The target is a viral type II toxin-antitoxin system HicA family toxin.

Target sequence: MKTDKAIEKMRRNKRNWTIPKLKVIAARCGISCVSNGSTHHVFRLEGVVEHLSIPFNGKDIHPDYITKFLRLIDKATGEK

Starting binder, a nanobody numbered sequentially along its chain: EVQLVESGGGLVQAGGSLRLSCVASGITIDNRRLAWYRQPPGNERDWVATIYRSTIFYADSVKGRFTVSRDNAKNTLYLQMNSLEPEDTATYYCWDFRKKIWGQGTLVTVSS

Modelled complex:
Amino acid sequence: MKTDKAIEKMRRNKRNWTIPKLKVIAARCGISCVSNGSTHHVFRLEGVVEHLSIPFNGKDIHPDYITKFLRLIDKATGEK
Amino acid sequence: EVQLVESGGGLVQAGGSLRLSCVASGITIDNRRLAWYRQPPGNERDWVATIYRSTIFYADSVKGRFTVSRDNAKNTLYLQMNSLEPEDTATYYCWDFRKKIWGQGTLVTVSS
Repeated sequence: MKTDKAIEKMRRNKRNWTIPKLKVIAARCGISCVSNGSTHHVFRLEGVVEHLSIPFNGKDIHPDYITKFLRLIDKATGEK
Repeated sequence: EVQLVESGGGLVQAGGSLRLSCVASGITIDNRRLAWYRQPPGNERDWVATIYRSTIFYADSVKGRFTVSRDNAKNTLYLQMNSLEPEDTATYYCWDFRKKIWGQGTLVTVSS
């Protein structure tokens, strides 16, 4: 049941997340990630028009992107 | 009533293979987001694989060894496990993201 520990942590604190961490969470939820020439990472849920493009780096991701990532997770897991 | 029932677990020697089944009722698995998880003895459940529509995602620890498939006619999700190792010993569960339900689990024991 507690497969959402990382997601719950992310909801409480949107800092200190990196692309590799997001890729793992996305895969668990059935969300694909494609890199656009190393400049952007595009998270996409099949059958959903919205996608999330996050700029490249090995650094922490700006919290605004984490908010958007959580919305995509909510769609993938059936949250309203 | 929605139900998931896992089967196919058992005792197998390292290097061996098993195929697990998850039979669904009350839902149709076609294009549905479903996952396999496993719970090693005394540990938390670990993600194994997720299937959604035509795409399958695997945990790094099982890539190349495990394969997920579905048979829509039998409303069944499969997990083919090859090259089994003692660390694969766990109770395996299927998970439905929409209904947020688990099956009862099927025990896989891999002996060295």

All structures and shifts in binding described here are computed predictions, not measurements.

## Variant 1: Thr50

Would one expect asparagine in place of Thr50, in the binder's CDR2 loop, to weaken binding?

Result: Yes, binding is predicted to be far weaker. Thr50 hydrogen-bonds to the backbone of target Arg28, whereas the variant cannot be placed reliably on the target. Asparagine is also polar, but its shape may not suit that bond. The starting design remains the running best.

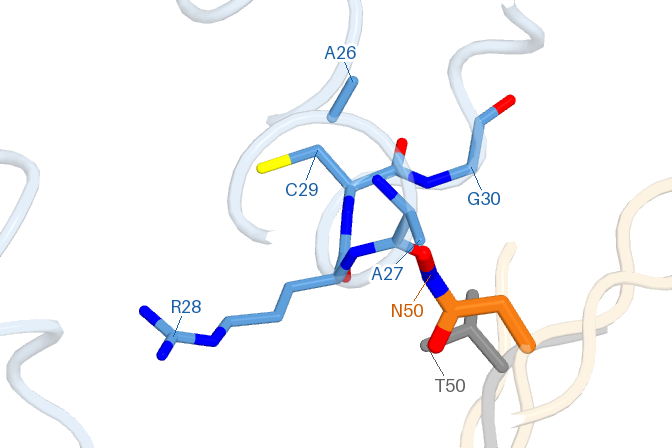
Asparagine (orange) in place of binder Thr50 (gray), with target residues Ala26 to Gly30 in blue. Only one of the repeated predictions is pictured each time, with dashes for its possible hydrogen bonds; the text goes by what most predictions agree on, which may be fewer bonds.

## Variant 2: Arg53

Does glutamate in place of Arg53, in CDR2, improve the binder's computed affinity?

Result: No, predicted affinity drops sharply. Arg53 rests against target Glu46, and with glutamate no dependable binding arrangement emerges. Repulsion between the negative side chains is a plausible cause. Arg53 stays.

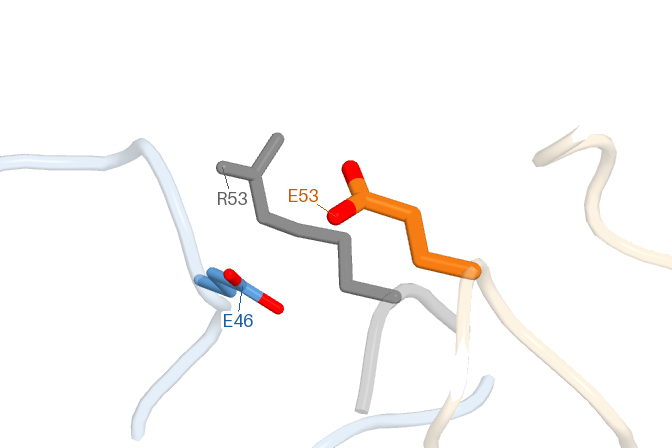
Glutamate in place of binder Arg53, with target Glu46.

## Variant 3: Ser54

Is lysine in place of Ser54, in CDR2, predicted to weaken or strengthen the binder's grip?

Result: Neither; the modelled grip is essentially unchanged. Serine only grazes target Glu46, and lysine finds no lasting contact. A positive charge merely near an acidic residue seems to add little, and Ser54 stays.

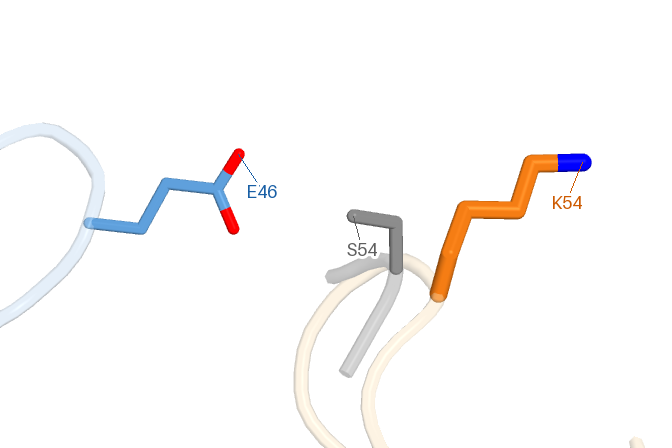
Lysine in place of binder Ser54, with target Glu46.

## Variant 4: Tyr52

With lysine in place of Tyr52, in CDR2, is the binder expected to hold on more tightly?

Result: Seemingly not; its predicted hold loosens greatly. Tyrosine lies against target Leu45 and Glu46 and hydrogen-bonds to the Glu46 backbone. The variant's placement is uncertain, perhaps because a flexible lysine cannot reproduce the ring's packing and polar reach. The change is dropped.

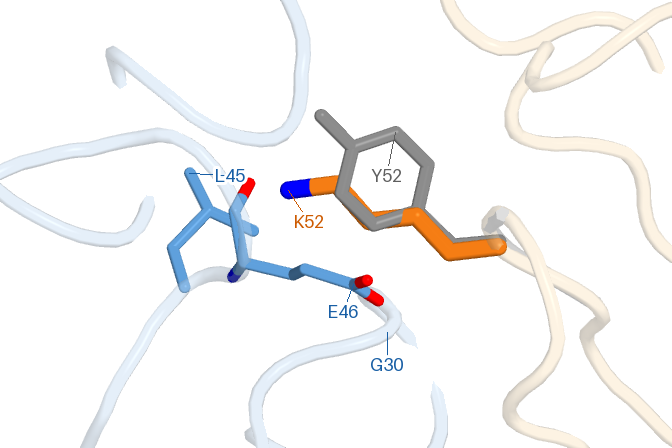
Lysine in place of binder Tyr52, overlaid on the earlier design's pose, with target Gly30, Leu45 and Glu46.

## Variant 5: Thr55

Is a variant with histidine in place of Thr55, in the binder's CDR2, predicted to bind less well than the running best?

Result: No, comparable binding is predicted. Threonine only brushes target Glu46, while histidine presses against it and forms a hydrogen bond. That bond may do little more than replace bonds to water. The running best is unchanged.

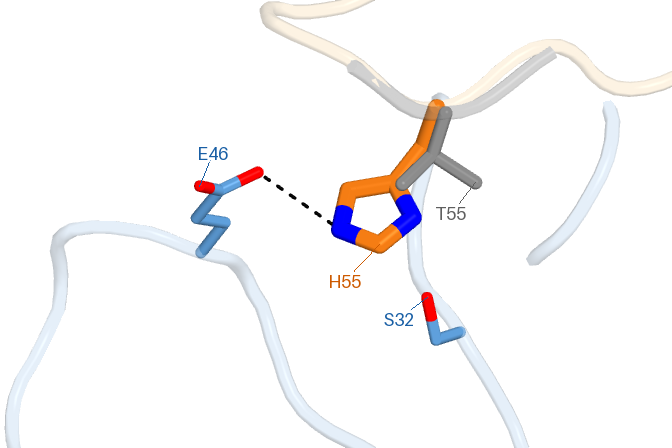
Histidine in place of binder Thr55, with target Ser32 and Glu46.

## Variant 6: Thr55

Can you tell whether arginine in place of Thr55 improves the binder's predicted affinity?

Result: Computed affinity holds steady. Threonine's light contact with target Glu46 gives way to equally light contacts with Ser32 and Glu46. Binder Tyr52 loses its packing and hydrogen bond with Glu46, and binder Lys100 its bond to the target's Thr77 backbone, so these contacts seem dispensable here. The change is not kept.

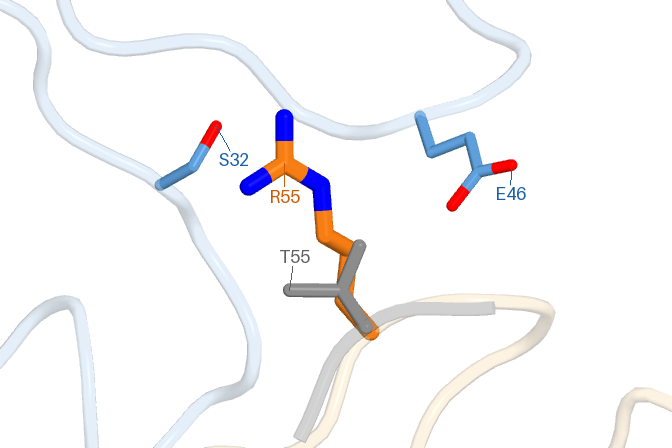
Arginine in place of binder Thr55, with target Ser32 and Glu46.

## Variant 7: Phe57

Is the binder's modelled grip weakened or strengthened by histidine in place of Phe57, in CDR2?

Result: Neither; the predicted grip is about the same. Phenylalanine covers target Ala27, Gly30, Ile31 and Ser32. Histidine gives up Ile31 but hydrogen-bonds to Ser32, while binder Tyr52 and Lys100 lose their bonds to the target backbone. The smaller ring appears to be an adequate substitute, but without a gain Phe57 stays.

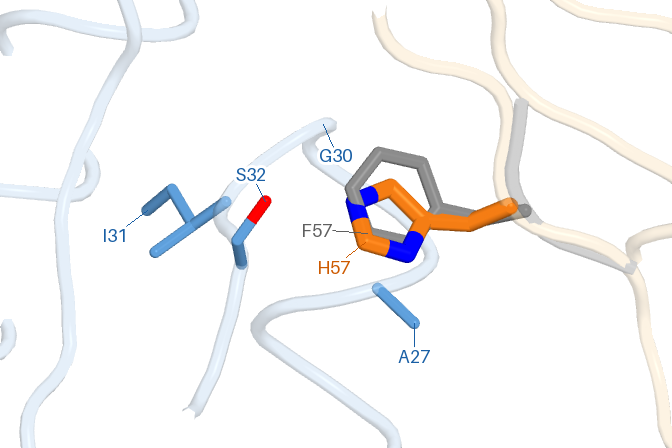
Histidine in place of binder Phe57, with target Ala27, Gly30, Ile31 and Ser32.

## Variant 8: Thr55

Is the binder expected to hold the target more tightly with asparagine in place of Thr55?

Result: Seemingly yes; a tighter hold is predicted. Both side chains only skim target Glu46, so the contacts do not explain the gain. Asn55 is carried forward in the new running best.

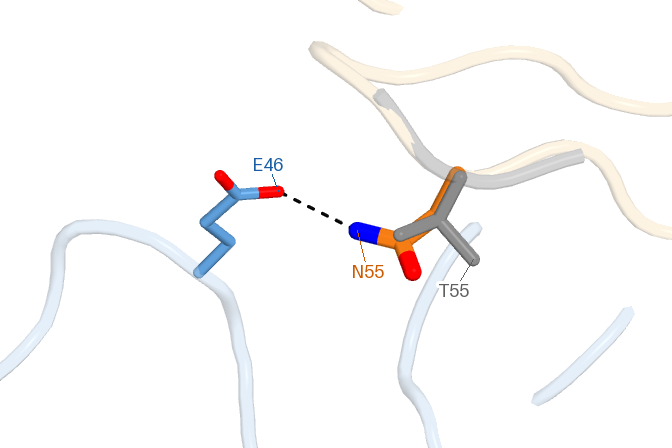
Asparagine in place of binder Thr55, with target Glu46.

## Variant 9: Arg33

Would one expect a variant with proline in place of Arg33, in CDR1, to bind less well than the running best?

Result: No, much better binding is expected. Arginine hydrogen-bonds to the backbones of target Cys29 and Ala76 and leans on Ala76; proline keeps only the packing. Binder Arg98 now meets target Thr77, while binder Lys100 loses its bond to that residue and binder Glu44 its salt bridge to target Lys5.

The contacts alone do not account for this gain. Proline may stiffen the loop favorably or spare the cost of burying a bulky charge. Pro33 joins Asn55 in the running best.

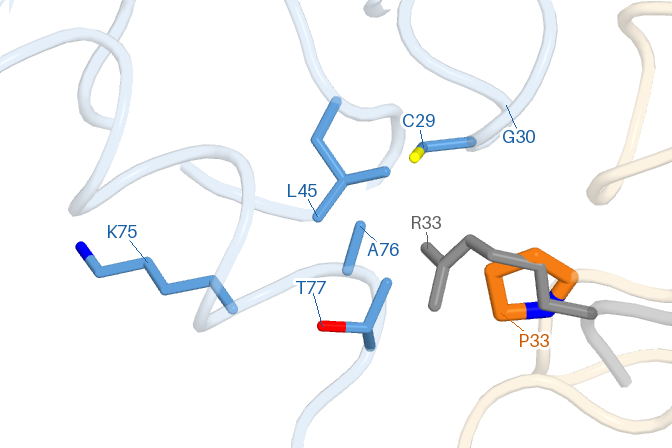
Proline in place of binder Arg33, with target residues including Cys29, Ala76 and Thr77.

## Variant 10: Tyr52

Does arginine in place of Tyr52 improve the binder's computed affinity?

Result: Yes, predicted affinity improves. Arginine keeps the contact with target Leu45 and the hydrogen bond to the Glu46 backbone, though not the packing against Glu46. Binder Glu44 regains its salt bridge with target Lys5, and binder Arg98 eases away from target Thr77.

Arginine's flat, hydrogen-donating tip may suit this spot better than lysine's amine, although lysine was tried with Arg33 and Thr55 still present. Arg52 is carried forward.

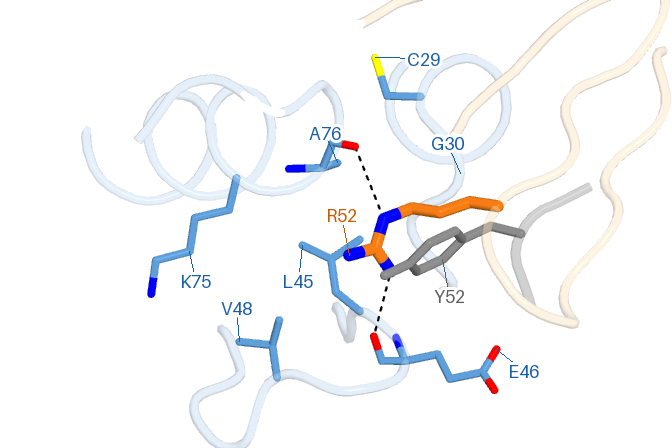
Arginine in place of binder Tyr52, with target residues including Gly30, Leu45 and Glu46.

## Variant 11: Phe57

Is glycine in place of Phe57 predicted to weaken or strengthen the binder's grip?

Result: It weakens the modelled grip. The ring spans target Ala27 and Gly30 to Ser32, whereas glycine, with no side chain, scarcely reaches Ala27. Leaving this patch uncovered probably explains the loss. Phe57 stays.

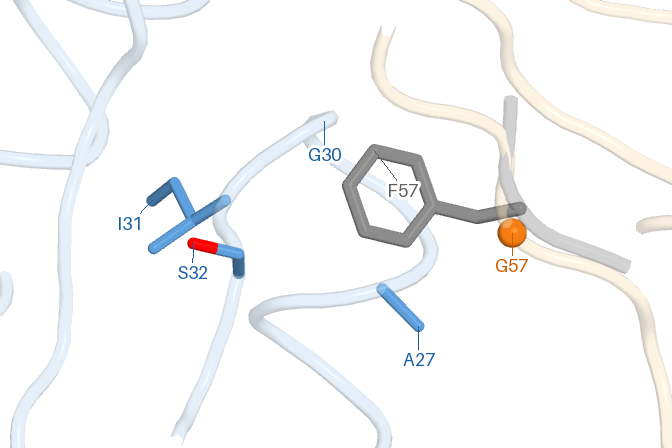
Glycine in place of binder Phe57, with target Ala27, Gly30, Ile31 and Ser32.

## Variant 12: Arg53

With serine in place of Arg53, is the binder expected to hold on more tightly?

Result: Seemingly not; its predicted hold loosens. In the running best, Arg53 both lies against target Glu46 and bonds to its backbone; serine keeps only the packing. Binder Arg52 and Ser54 also lose hydrogen bonds to Glu46, and binder Thr50 its packing against target Arg28.

New contacts from binder Arg52 to target Cys29 and Gly30, and from binder Lys100 to target Thr77, apparently fail to compensate. Arg53 may steady the loop around Glu46, and it is retained.

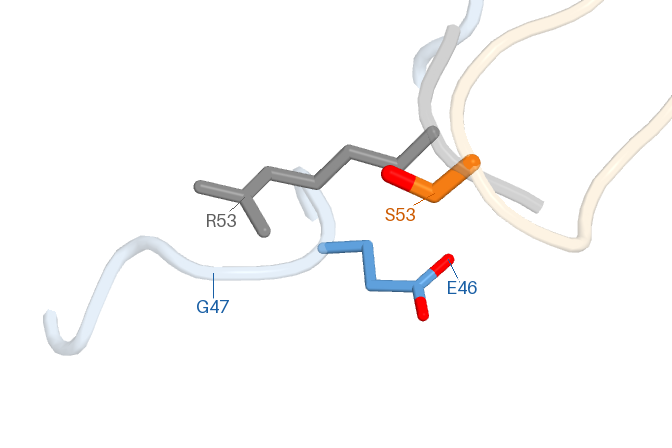
Serine in place of binder Arg53, with target Glu46 and Gly47.

## Variant 13: Phe57

Is a variant with tyrosine in place of the binder's Phe57 expected to bind less well than the running best?

Result: Yes, binding is predicted to be far weaker. Tyrosine keeps phenylalanine's packing partners and adds a hydrogen bond to the backbone of target Ser32. Binder Asn55 gains a bond to target Glu46, while binder Arg52 meets target Gly30 and loses its bond to the Glu46 backbone.

Accommodating the hydroxyl may disturb the loop, but the contacts do not explain so large a drop. The change is discarded.

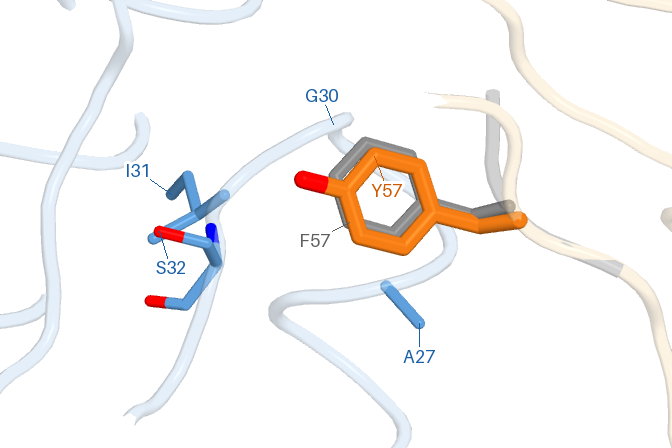
Tyrosine in place of binder Phe57, with target Ala27, Gly30, Ile31 and Ser32.

## Variant 14: Arg52

Is the binder's predicted affinity improved by leucine in place of Arg52?

Result: No, computed affinity falls steeply. Leucine still meets target Leu45 and adds Gly30 and Ala76, and binder Asn55 gains a bond to target Glu46. Leucine's side chain, however, cannot make arginine's hydrogen bond to the Glu46 backbone, and extra nonpolar contact seems a poor exchange. Arg52 stays.

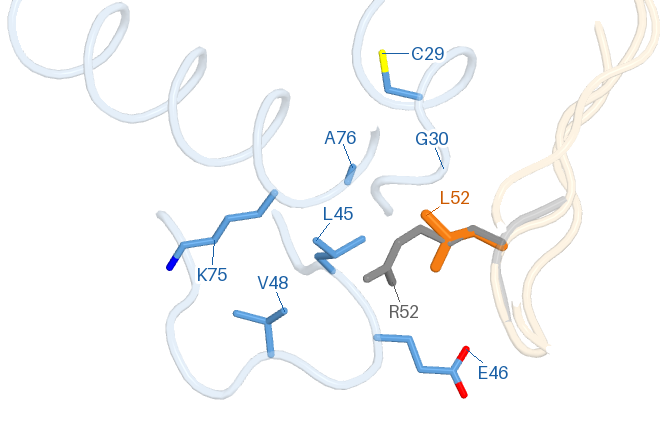
Leucine in place of binder Arg52, with target residues including Gly30, Leu45, Glu46 and Ala76.

## Variant 15: Arg52

Does valine in place of Arg52 strengthen the binder's modelled grip or weaken it?

Result: It greatly weakens the predicted grip. Valine sits against target Gly30 and Ala76 but loses both Leu45 and the Glu46 backbone bond. Binder Pro33 and Thr50 gain contact with target Thr77 and Cys29 respectively, and binder Glu44 switches its salt bridge from target Lys5 to Lys2. As with leucine, a shorter, nonpolar side chain seems unable to do arginine's job. Arg52 is retained.

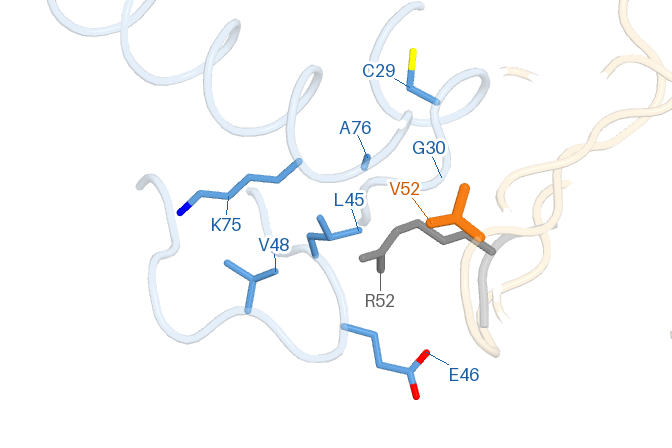
Valine in place of binder Arg52, with target residues including Gly30, Leu45, Glu46 and Ala76.

## Variant 16: Arg98

Is the binder predicted to hold on more tightly with methionine in place of Arg98, in CDR3?

Result: Seemingly not; its modelled hold stays similar. Either side chain makes only glancing contact with target Thr77 and Gly78, which suggests that the charge matters little here. The running best keeps Arg98.

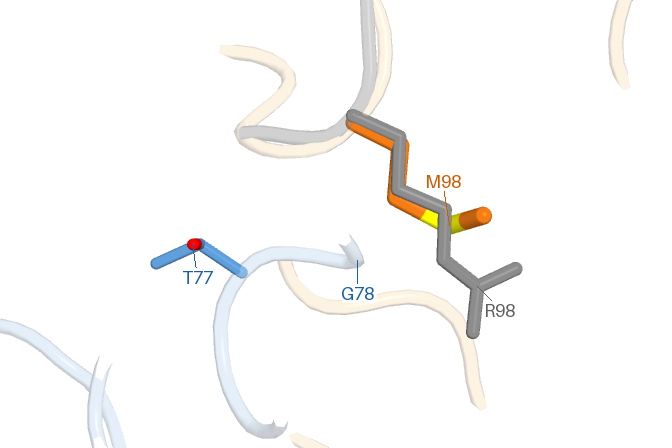
Methionine in place of binder Arg98, with target Thr77 and Gly78.

## Variant 17: Ser54

Would one expect threonine in place of the binder's Ser54 to weaken binding?

Result: No, comparable binding is expected. In the running best, Ser54 hydrogen-bonds to target Glu46 through both backbone and side chain. Threonine preserves these bonds and adds packing, and the backbone of binder Asn55 also bonds to Glu46. These additions appear to bring little, and Ser54 stays.

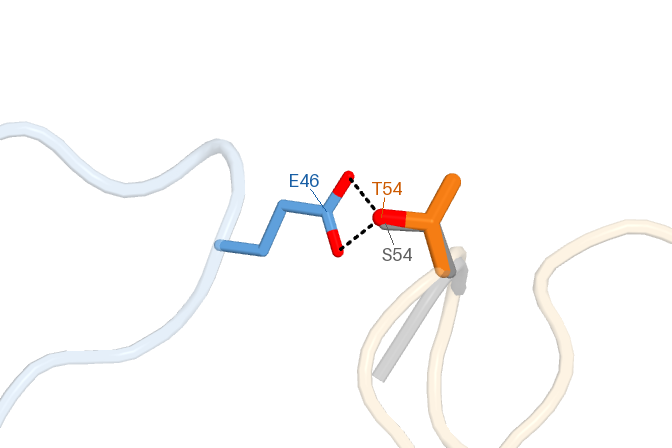
Threonine in place of binder Ser54, with target Glu46.

## Variant 18: Lys100

Does serine in place of Lys100, in CDR3, improve the binder's computed affinity?

Result: No, predicted affinity is steady. Lysine forms a salt bridge with target Glu79, while serine has no persistent contact. Glu79 lies in a loop near the chain's end, where mobility and water may make such a bridge worth little. The change is not kept.

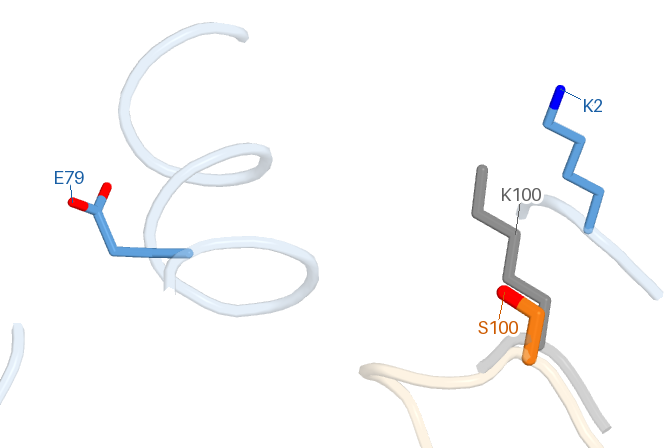
Serine in place of binder Lys100, with target Lys2 and Glu79.

## What the predictions favor

The best design overall has proline in place of Arg33, arginine in place of Tyr52 and asparagine in place of Thr55. It is predicted to bind far better than the starting design, and its interface is modelled with confidence.

Final sequence: EVQLVESGGGLVQAGGSLRLSCVASGITIDNRPLAWYRQPPGNERDWVATIRRSNIFYADSVKGRFTVSRDNAKNTLYLQMNSLEPEDTATYYCWDFRKKIWGQGTLVTVSS

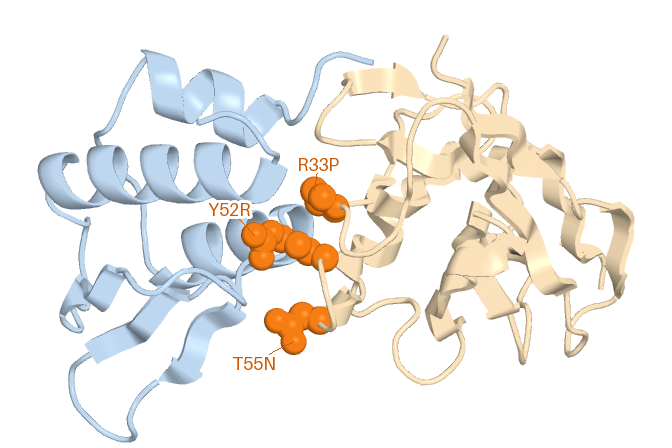
The whole final complex, with the target pale blue, the binder pale orange and the side chains that differ from the start as orange spheres.

The predictions favor a binder whose CDR2 engages target Leu45 and Glu46 along with the stretch from Ala27 to Ser32. That means threonine at position 50 for the Arg28 backbone, arginine at 52 for Leu45 and the Glu46 backbone, and arginine at 53 against Glu46. Position 57 suits a ring without a hydroxyl: phenylalanine, or histidine in the starting design. Asparagine at 55 and especially proline at 33 are also favored, for reasons the contacts leave open.

Binder positions 54, 98 and 100 tolerate the changes tried. Binder Glu44, Arg45, Trp47 and Phe97 also touch the target in the final model, but their importance is untested.

The predictions argue against asparagine at 50, leucine or valine at 52 (and lysine, as tried in the starting design), glutamate or serine at 53, and glycine or tyrosine at 57. They also caution against judging a change by its added hydrogen bonds, since on this target the fit of the side chain appears to matter more.